User: The target is an XRE family transcriptional regulator from Clostridia: MKNKLKEIRKSLNMTGVELAKKVGVSHSLIYMIEGGYRNPSMKLAKKIAKTLGKSLDEIFFDDICHETLLKSNETA
The starting binder is a nanobody: QVQLQESGGGLVQAGGSLRLSCAASAASISDYIVGWYRQAPGKERAAAAAAGSGGRTRAADSVKGRFTISRDNAKNTVYLQMNSLKPEDTAVYYCAALEYGYYEWSYWGQGTQVTVSS

Modelled complex:
Amino acid sequence: MKNKLKEIRKSLNMTGVELAKKVGVSHSLIYMIEGGYRNPSMKLAKKIAKTLGKSLDEIFFDDICHETLLKSNETA
Amino acid sequence: QVQLQESGGGLVQAGGSLRLSCAASAASISDYIVGWYRQAPGKERAAAAAAGSGGRTRAADSVKGRFTISRDNAKNTVYLQMNSLKPEDTAVYYCAALEYGYYEWSYWGQGTQVTVSS
Repeated sequence: MKNKLKEIRKSLNMTGVELAKKVGVSHSLIYMIEGGYRNPSMKLAKKIAKTLGKSLDEIFFDDICHETLLKSNETA
Repeated sequence: QVQLQESGGGLVQAGGSLRLSCAASAASISDYIVGWYRQAPGKERAAAAAAGSGGRTRAADSVKGRFTISRDNAKNTVYLQMNSLKPEDTAVYYCAALEYGYYEWSYWGQGTQVTVSS
């Protein structure tokens, strides 16, 4: 499972390297966040959202709901 | 540390409505994802609805169209409007909060009982 970070970044014609530079982290960290291997801190999540001109909900909410709402239904 | 306290539960006839409230204290919930869970007798706790800090909401299929989650950040309060209630909605309802970037709910209320009679 992963968030919409990669999808949104690509829709803005921004590479992962460009996003990493703009928010001040490694490209590896951006890659891991996009793939769901690392959770960003709240500070980093807000900075990513601001950089992309998007809300936290647009980037993260649906995936969090999938993990919490649909996963409980899925396993039952 | 956010502290959560539910209220508004009670006994209601099938087809009726209730509005649950969840007062948050000790910290603002404005940057949190908030949600309502419920646990029916003999069942595991299951998610009912969730709301993001920016106004997005989701509801479980079993309550979609009948339950509406909302929040009032100025009052530091979360609501669950429950309409067209059915006996299977009988459960203890819990309020919960989750920081963005996490996938486990960190803060839980003590729960409020909702009983729907046929």
Where do they meet?

Expert: The nanobody's CDR loops cover a mostly helical site, where the target's hydrophobic M42, F61 and I64 lie alongside charged K46, D57 and D62. Numbering is sequential along each chain, not an antibody scheme. All structures and binding changes here are computed predictions, not observations.

User: Is the S53F variant, in CDR2, predicted to bind more strongly?

Expert: No, it appears comparable. S53 makes a backbone hydrogen bond to target D57, while phenylalanine cannot be placed reliably, so contacts offer no explanation. The start remains the parent sequence, the best so far, on which each design is built.

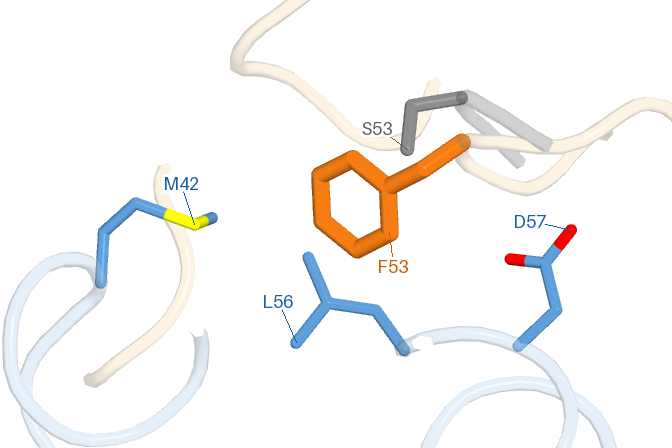
S53F near target M42, L56 and D57, with the old side chain gray, the new one orange and target residues blue. Here and below, any dashes link polar atoms that lie close in one sampled model; the description keeps to bonds found in a majority of the models.

User: Consider Y103N in CDR3. Does it raise, lower or preserve predicted binding?

Expert: It raises it. Tyrosine lies against target N39, I64 and E67, whereas asparagine only grazes T68. Reduced contact does not explain a gain, though the ring may have fitted awkwardly. Y103N joins the parent sequence.

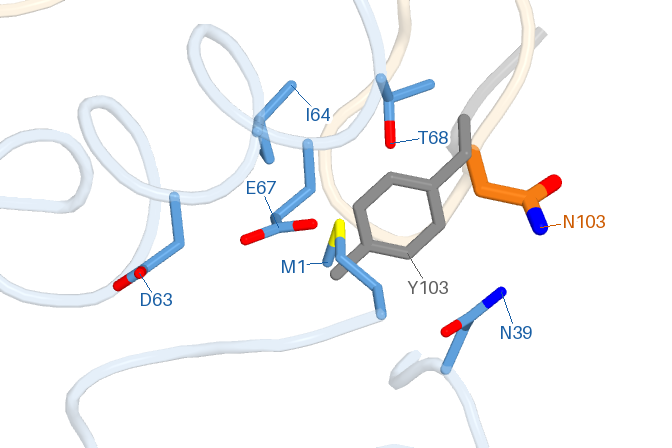
Y103N with target N39, I64, E67 and T68.

User: Rank L98G, in CDR3, against the parent sequence: which is predicted to bind more strongly?

Expert: The parent does, so L98 stays. Leucine rests on target L69, and the glycine design has no dependable pose. Glycine probably both removes hydrophobic contact and loosens the loop.

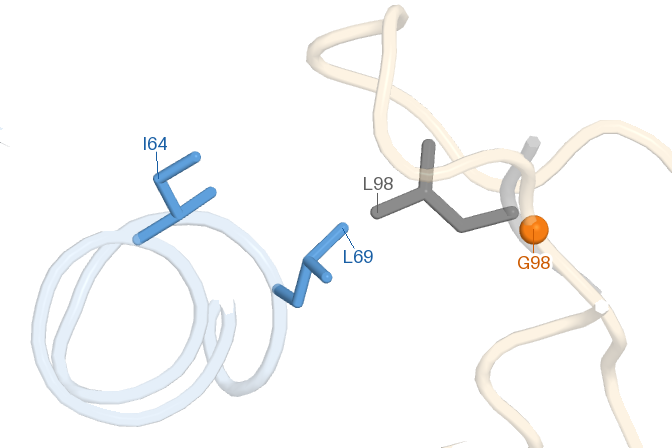
L98G with target I64 and L69.

User: What's the computed binding outcome of E104T in CDR3?

Expert: No meaningful shift. Neither side chain holds a steady contact with the target, which may be why the charge is dispensable here. The parent keeps E104.

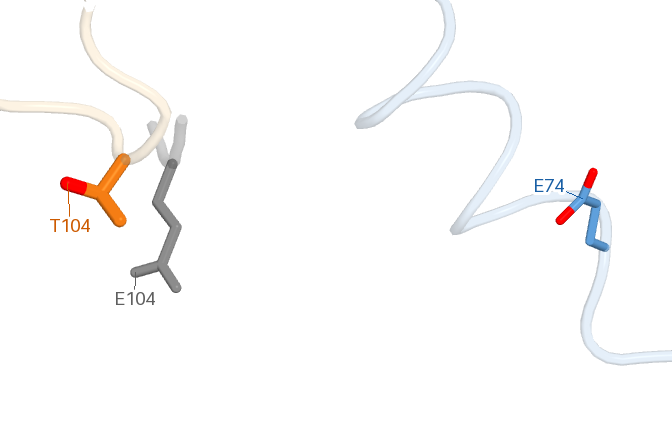
E104T with target E74.

User: With G54D in CDR2 and W105F in CDR3, would the binder be expected to lose grip?

Expert: Yes, its predicted grip loosens, and neither is kept. D54 gains a hydrogen bond to target S55 but puts a negative charge beside D57, to which binder G55 and R56 lose their backbone bonds. F105 meets target L69 as tryptophan does. Repulsion is a plausible cause, though neither substitution is isolated.

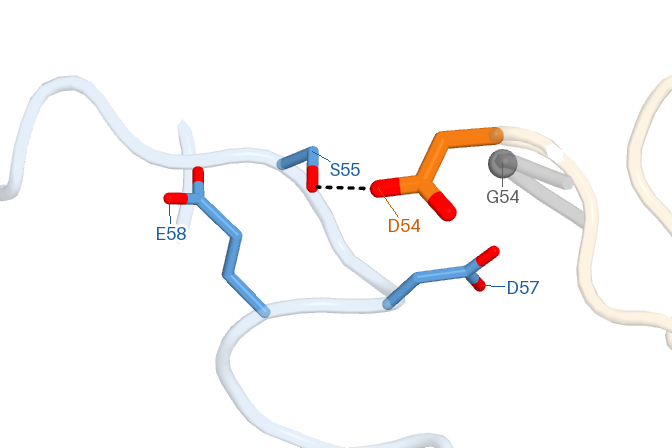
G54D with target S55, D57 and E58.

User: Do D31W in CDR1 and W105Y together reduce predicted affinity?

Expert: Yes, it seems to fall sharply, so the parent stands. Binder D31 forms a salt bridge with target K46, and W105 leans on L69; the new design's pose is uncertain. Tryptophan cannot supply that charge pair, but either substitution could be responsible.

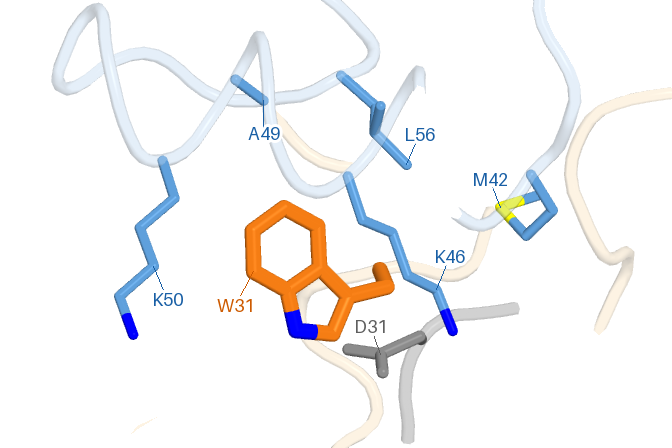
D31W with target M42 and K46.

User: Is the E99S variant, in CDR3, predicted to bind more strongly?

Expert: No, it appears comparable, and E99 stays. Glutamate rests against target M42, which the shorter serine hardly reaches, suggesting that this contact contributes little.

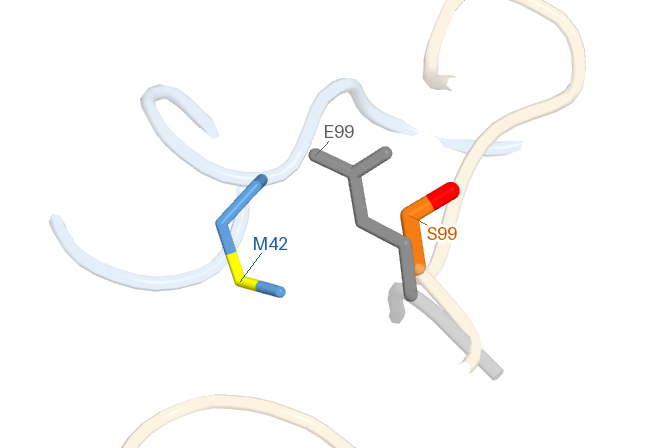
E99S with target M42.

User: Consider Y100Q with E104R, both in CDR3. Do they raise, lower or preserve predicted binding?

Expert: They lower it and are dropped. Y100 nestles among target M42, L56, F60 and I64 and hydrogen-bonds to D57; glutamine retains only M42. Position 104 stays unengaged, and binder R56 gains a salt bridge with target E58. Losing the ring from a hydrophobic patch is the likelier cause, though the pair leaves that open.

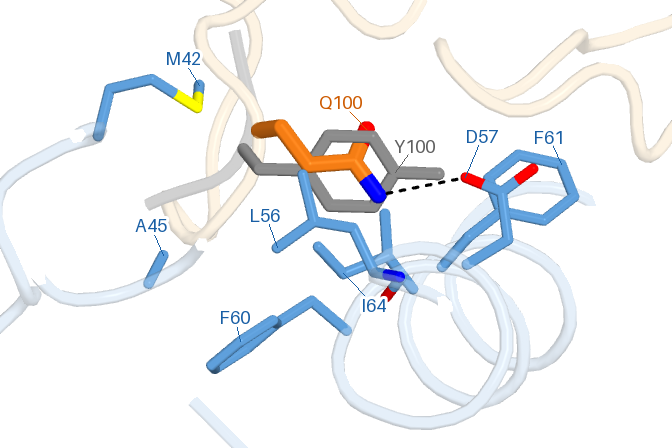
Y100Q with target M42, L56, D57, F60 and I64.

User: Rank Y102T, in CDR3, against the parent sequence: which has stronger modelled binding?

Expert: Neither; they look equivalent, and Y102 stays. Both residues merely brush target M1 and N39, so the ring seems to add little. Target I64 is also brushed by threonine, and trades contact with binder Y100 for L98.

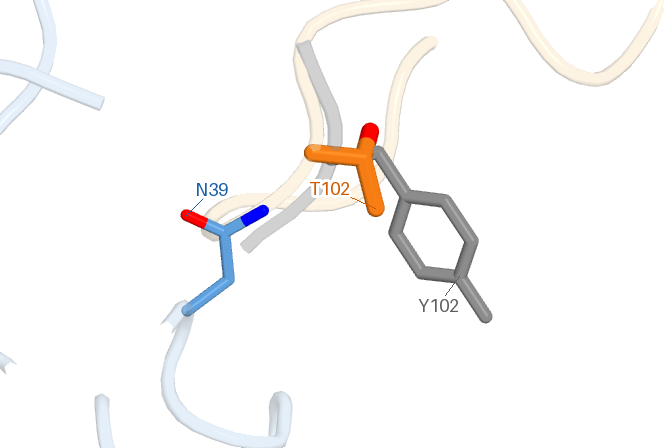
Y102T with target N39.

User: What's the predicted binding outcome of A50L in CDR2?

Expert: A large improvement. Alanine reaches only target F61, while leucine spans F61, C65 and T68. The longer hydrophobic side chain probably fills spare room along this helical surface. A50L joins Y103N in the parent sequence.

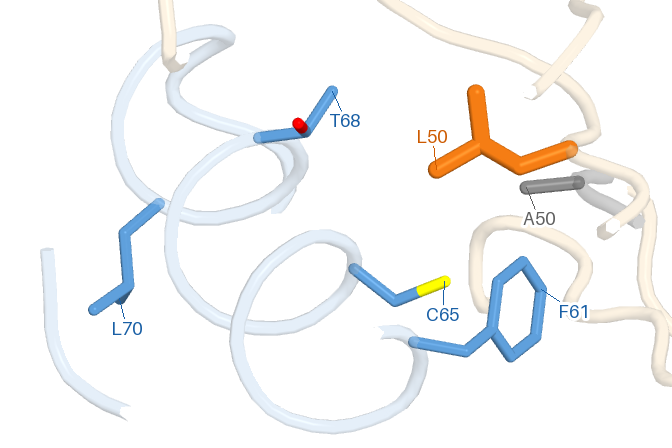
A50L with target F61, C65 and T68.

User: If the A59I variant, in CDR2, were made, would it be expected to lose grip?

Expert: Yes, its modelled grip loosens, so A59 stays. Neither residue engages the target consistently, and the contacts do not explain the loss.

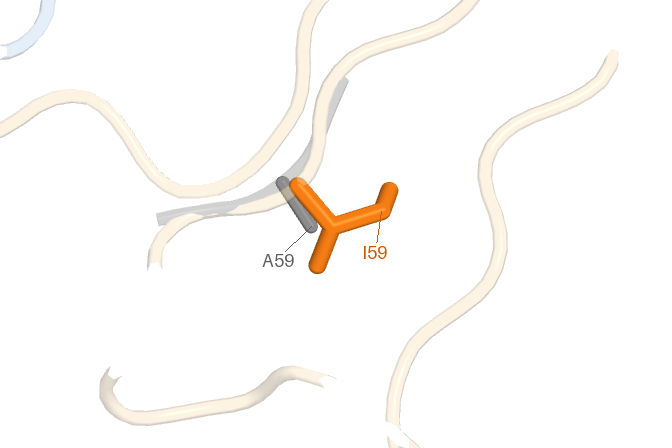
A59I, with no target residue near enough to draw.

User: Do I33M in CDR1 and S53R together reduce predicted affinity?

Expert: Yes, it seems to drop greatly, and both are discarded. I33 sits against target F61 and I64, and S53 has its backbone bond to D57. The variant cannot be positioned with confidence, so which change does the harm is unclear.

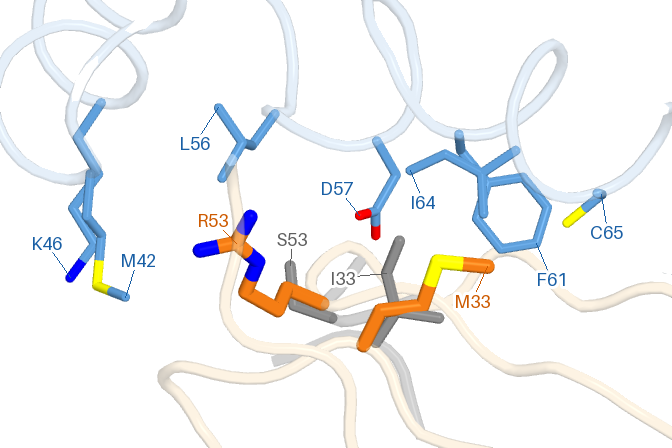
I33M and S53R with target D57, F61 and I64.

User: Is E104T predicted to bind more strongly now that the parent carries L50?

Expert: No, it appears to bind more weakly and is not kept. E104 now grazes target K71, a contact threonine lacks, although binder Y32 gains contact with target M42. A weak charge attraction may be lost, which would fit the same substitution being neutral when E104 had no partner.

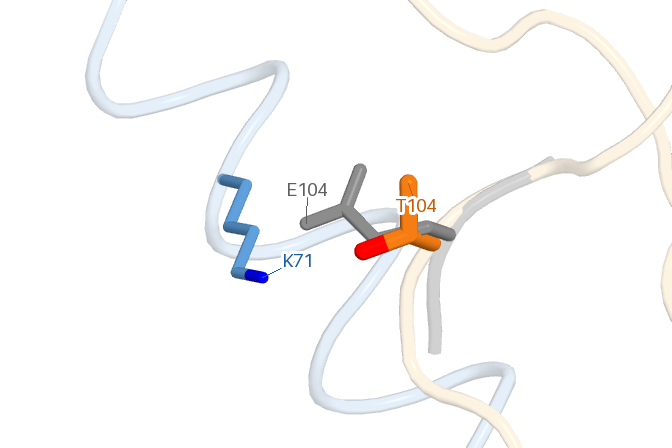
E104T with target K71.

User: Consider L98P. Does it raise, lower or preserve computed binding?

Expert: It lowers it, so the parent is unchanged. Leucine here lightly touches target I64, and proline loses even that. As with glycine, lost reach or altered backbone behavior could be the reason.

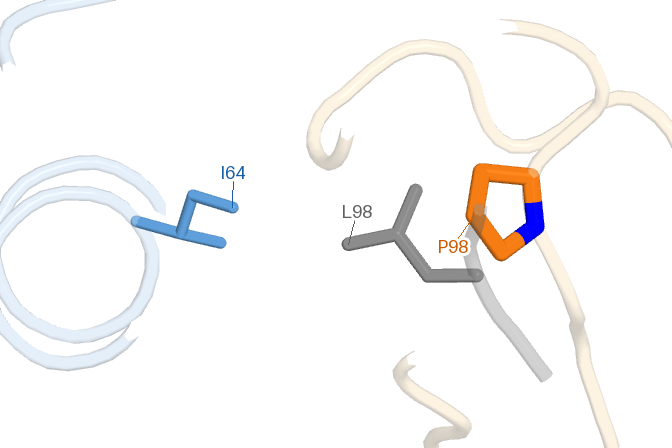
L98P with target I64.

User: Rank L98Y with E104W against the parent sequence: which is predicted to bind more strongly?

Expert: The variant appears stronger. Glancing contacts become fuller ones, with Y98 against target I64 and W104 against T68 and K71. Binder G101 gains a backbone hydrogen bond with target P40, and Y102 and N103 bond to N39, while E99 leaves M42 and Y100 loses its bond to D57. The larger rings may reseat CDR3, though the credit cannot be divided. Both enter the parent sequence.

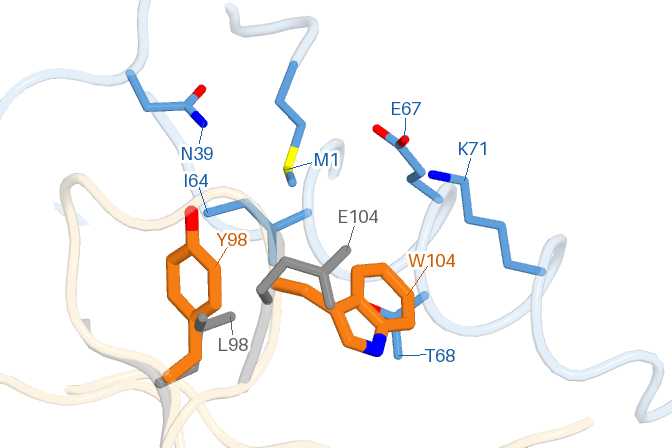
L98Y and E104W with target N39, I64, T68 and K71.

User: What's the predicted binding outcome of G52D in CDR2 with G101S in CDR3?

Expert: A large reduction, so both glycines stay. G52 skims target D57 and F61, and G101 bonds to the backbone of P40; the variant has no reliable pose. An acid near D57, or side chains crowding either loop, could be responsible.

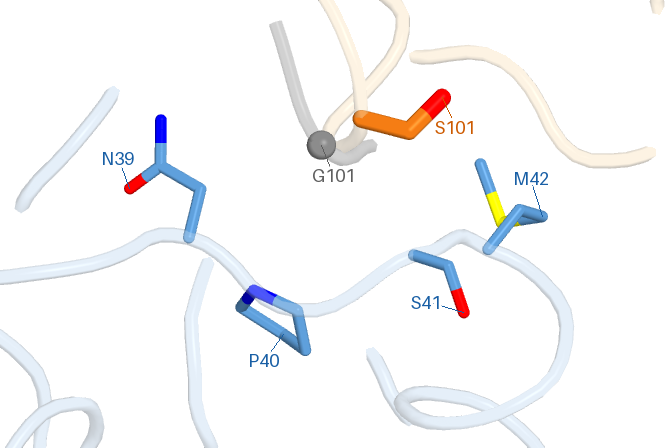
G101S with target N39, P40, S41 and M42.

User: If the Y98N variant were made, would it be expected to lose grip?

Expert: Yes, its predicted grip loosens greatly. Asparagine loses tyrosine's contact with target I64, and the bonds from binder residues 101 to 103 to target P40 and N39 vanish. E99 and Y100 regain their earlier contacts without compensating. Y98 stays, and its ring seems to support the whole CDR3 arrangement.

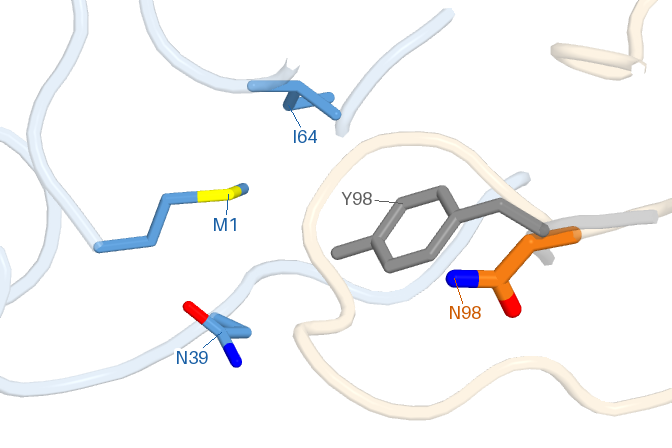
Y98N with target M1, N39 and I64.

User: Does Y32D in CDR1 reduce predicted affinity?

Expert: Yes, it seems to decrease steeply, so Y32 stays. Tyrosine presses on target M42, which aspartate scarcely reaches. Binder Y100 also loses target L56 and I64, and N103 its bond to N39. The ring may both cover methionine and brace CDR3, jobs that suit a small acid poorly.

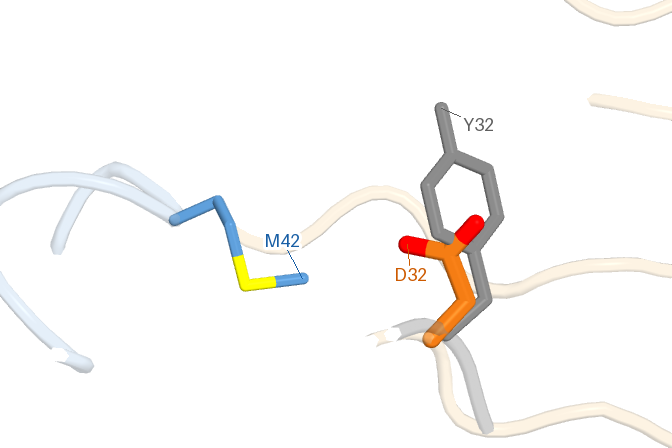
Y32D with target M42.

User: Which design is best overall?

Expert: The one carrying A50L, L98Y, Y103N and E104W, predicted to bind far more strongly than the start, with a confidently modelled interface.
Its sequence is: QVQLQESGGGLVQAGGSLRLSCAASAASISDYIVGWYRQAPGKERAAAALAGSGGRTRAADSVKGRFTISRDNAKNTVYLQMNSLKPEDTAVYYCAAYEYGYNWWSYWGQGTQVTVSS

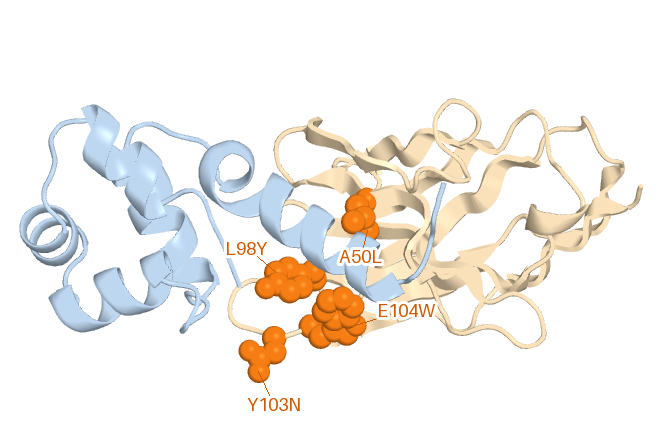
The final complex, with the target pale blue, the binder pale orange and side chains that differ from the start as orange spheres.

User: What does this target want from a binder?

Expert: The predictions favor hydrophobic coverage of its helices: leucine at binder position 50 against target F61, C65 and T68, and aromatic rings at 98 against I64 and at 32 against M42. Evidence from paired substitutions, which is less certain, supports Y100 in the patch around target L56 and F60, W104 against T68 and K71, and I33 against F61 and I64.

Around that core, the favored design pairs binder D31 with target K46, and binder R56 and R58 with target D62. Backbone hydrogen bonds join binder residues 53 to 56 to target D57, and G101 to P40. At 103, asparagine is preferred to tyrosine.

The predictions disfavor glycine, proline or asparagine at 98, aspartate at 32 and isoleucine at 59, and more tentatively acids at 52 or 54 near target D57. Positions 99 and 102 tolerate smaller polar residues in an earlier parent, but as E104T suggests, such tolerance can change with the rest of the interface.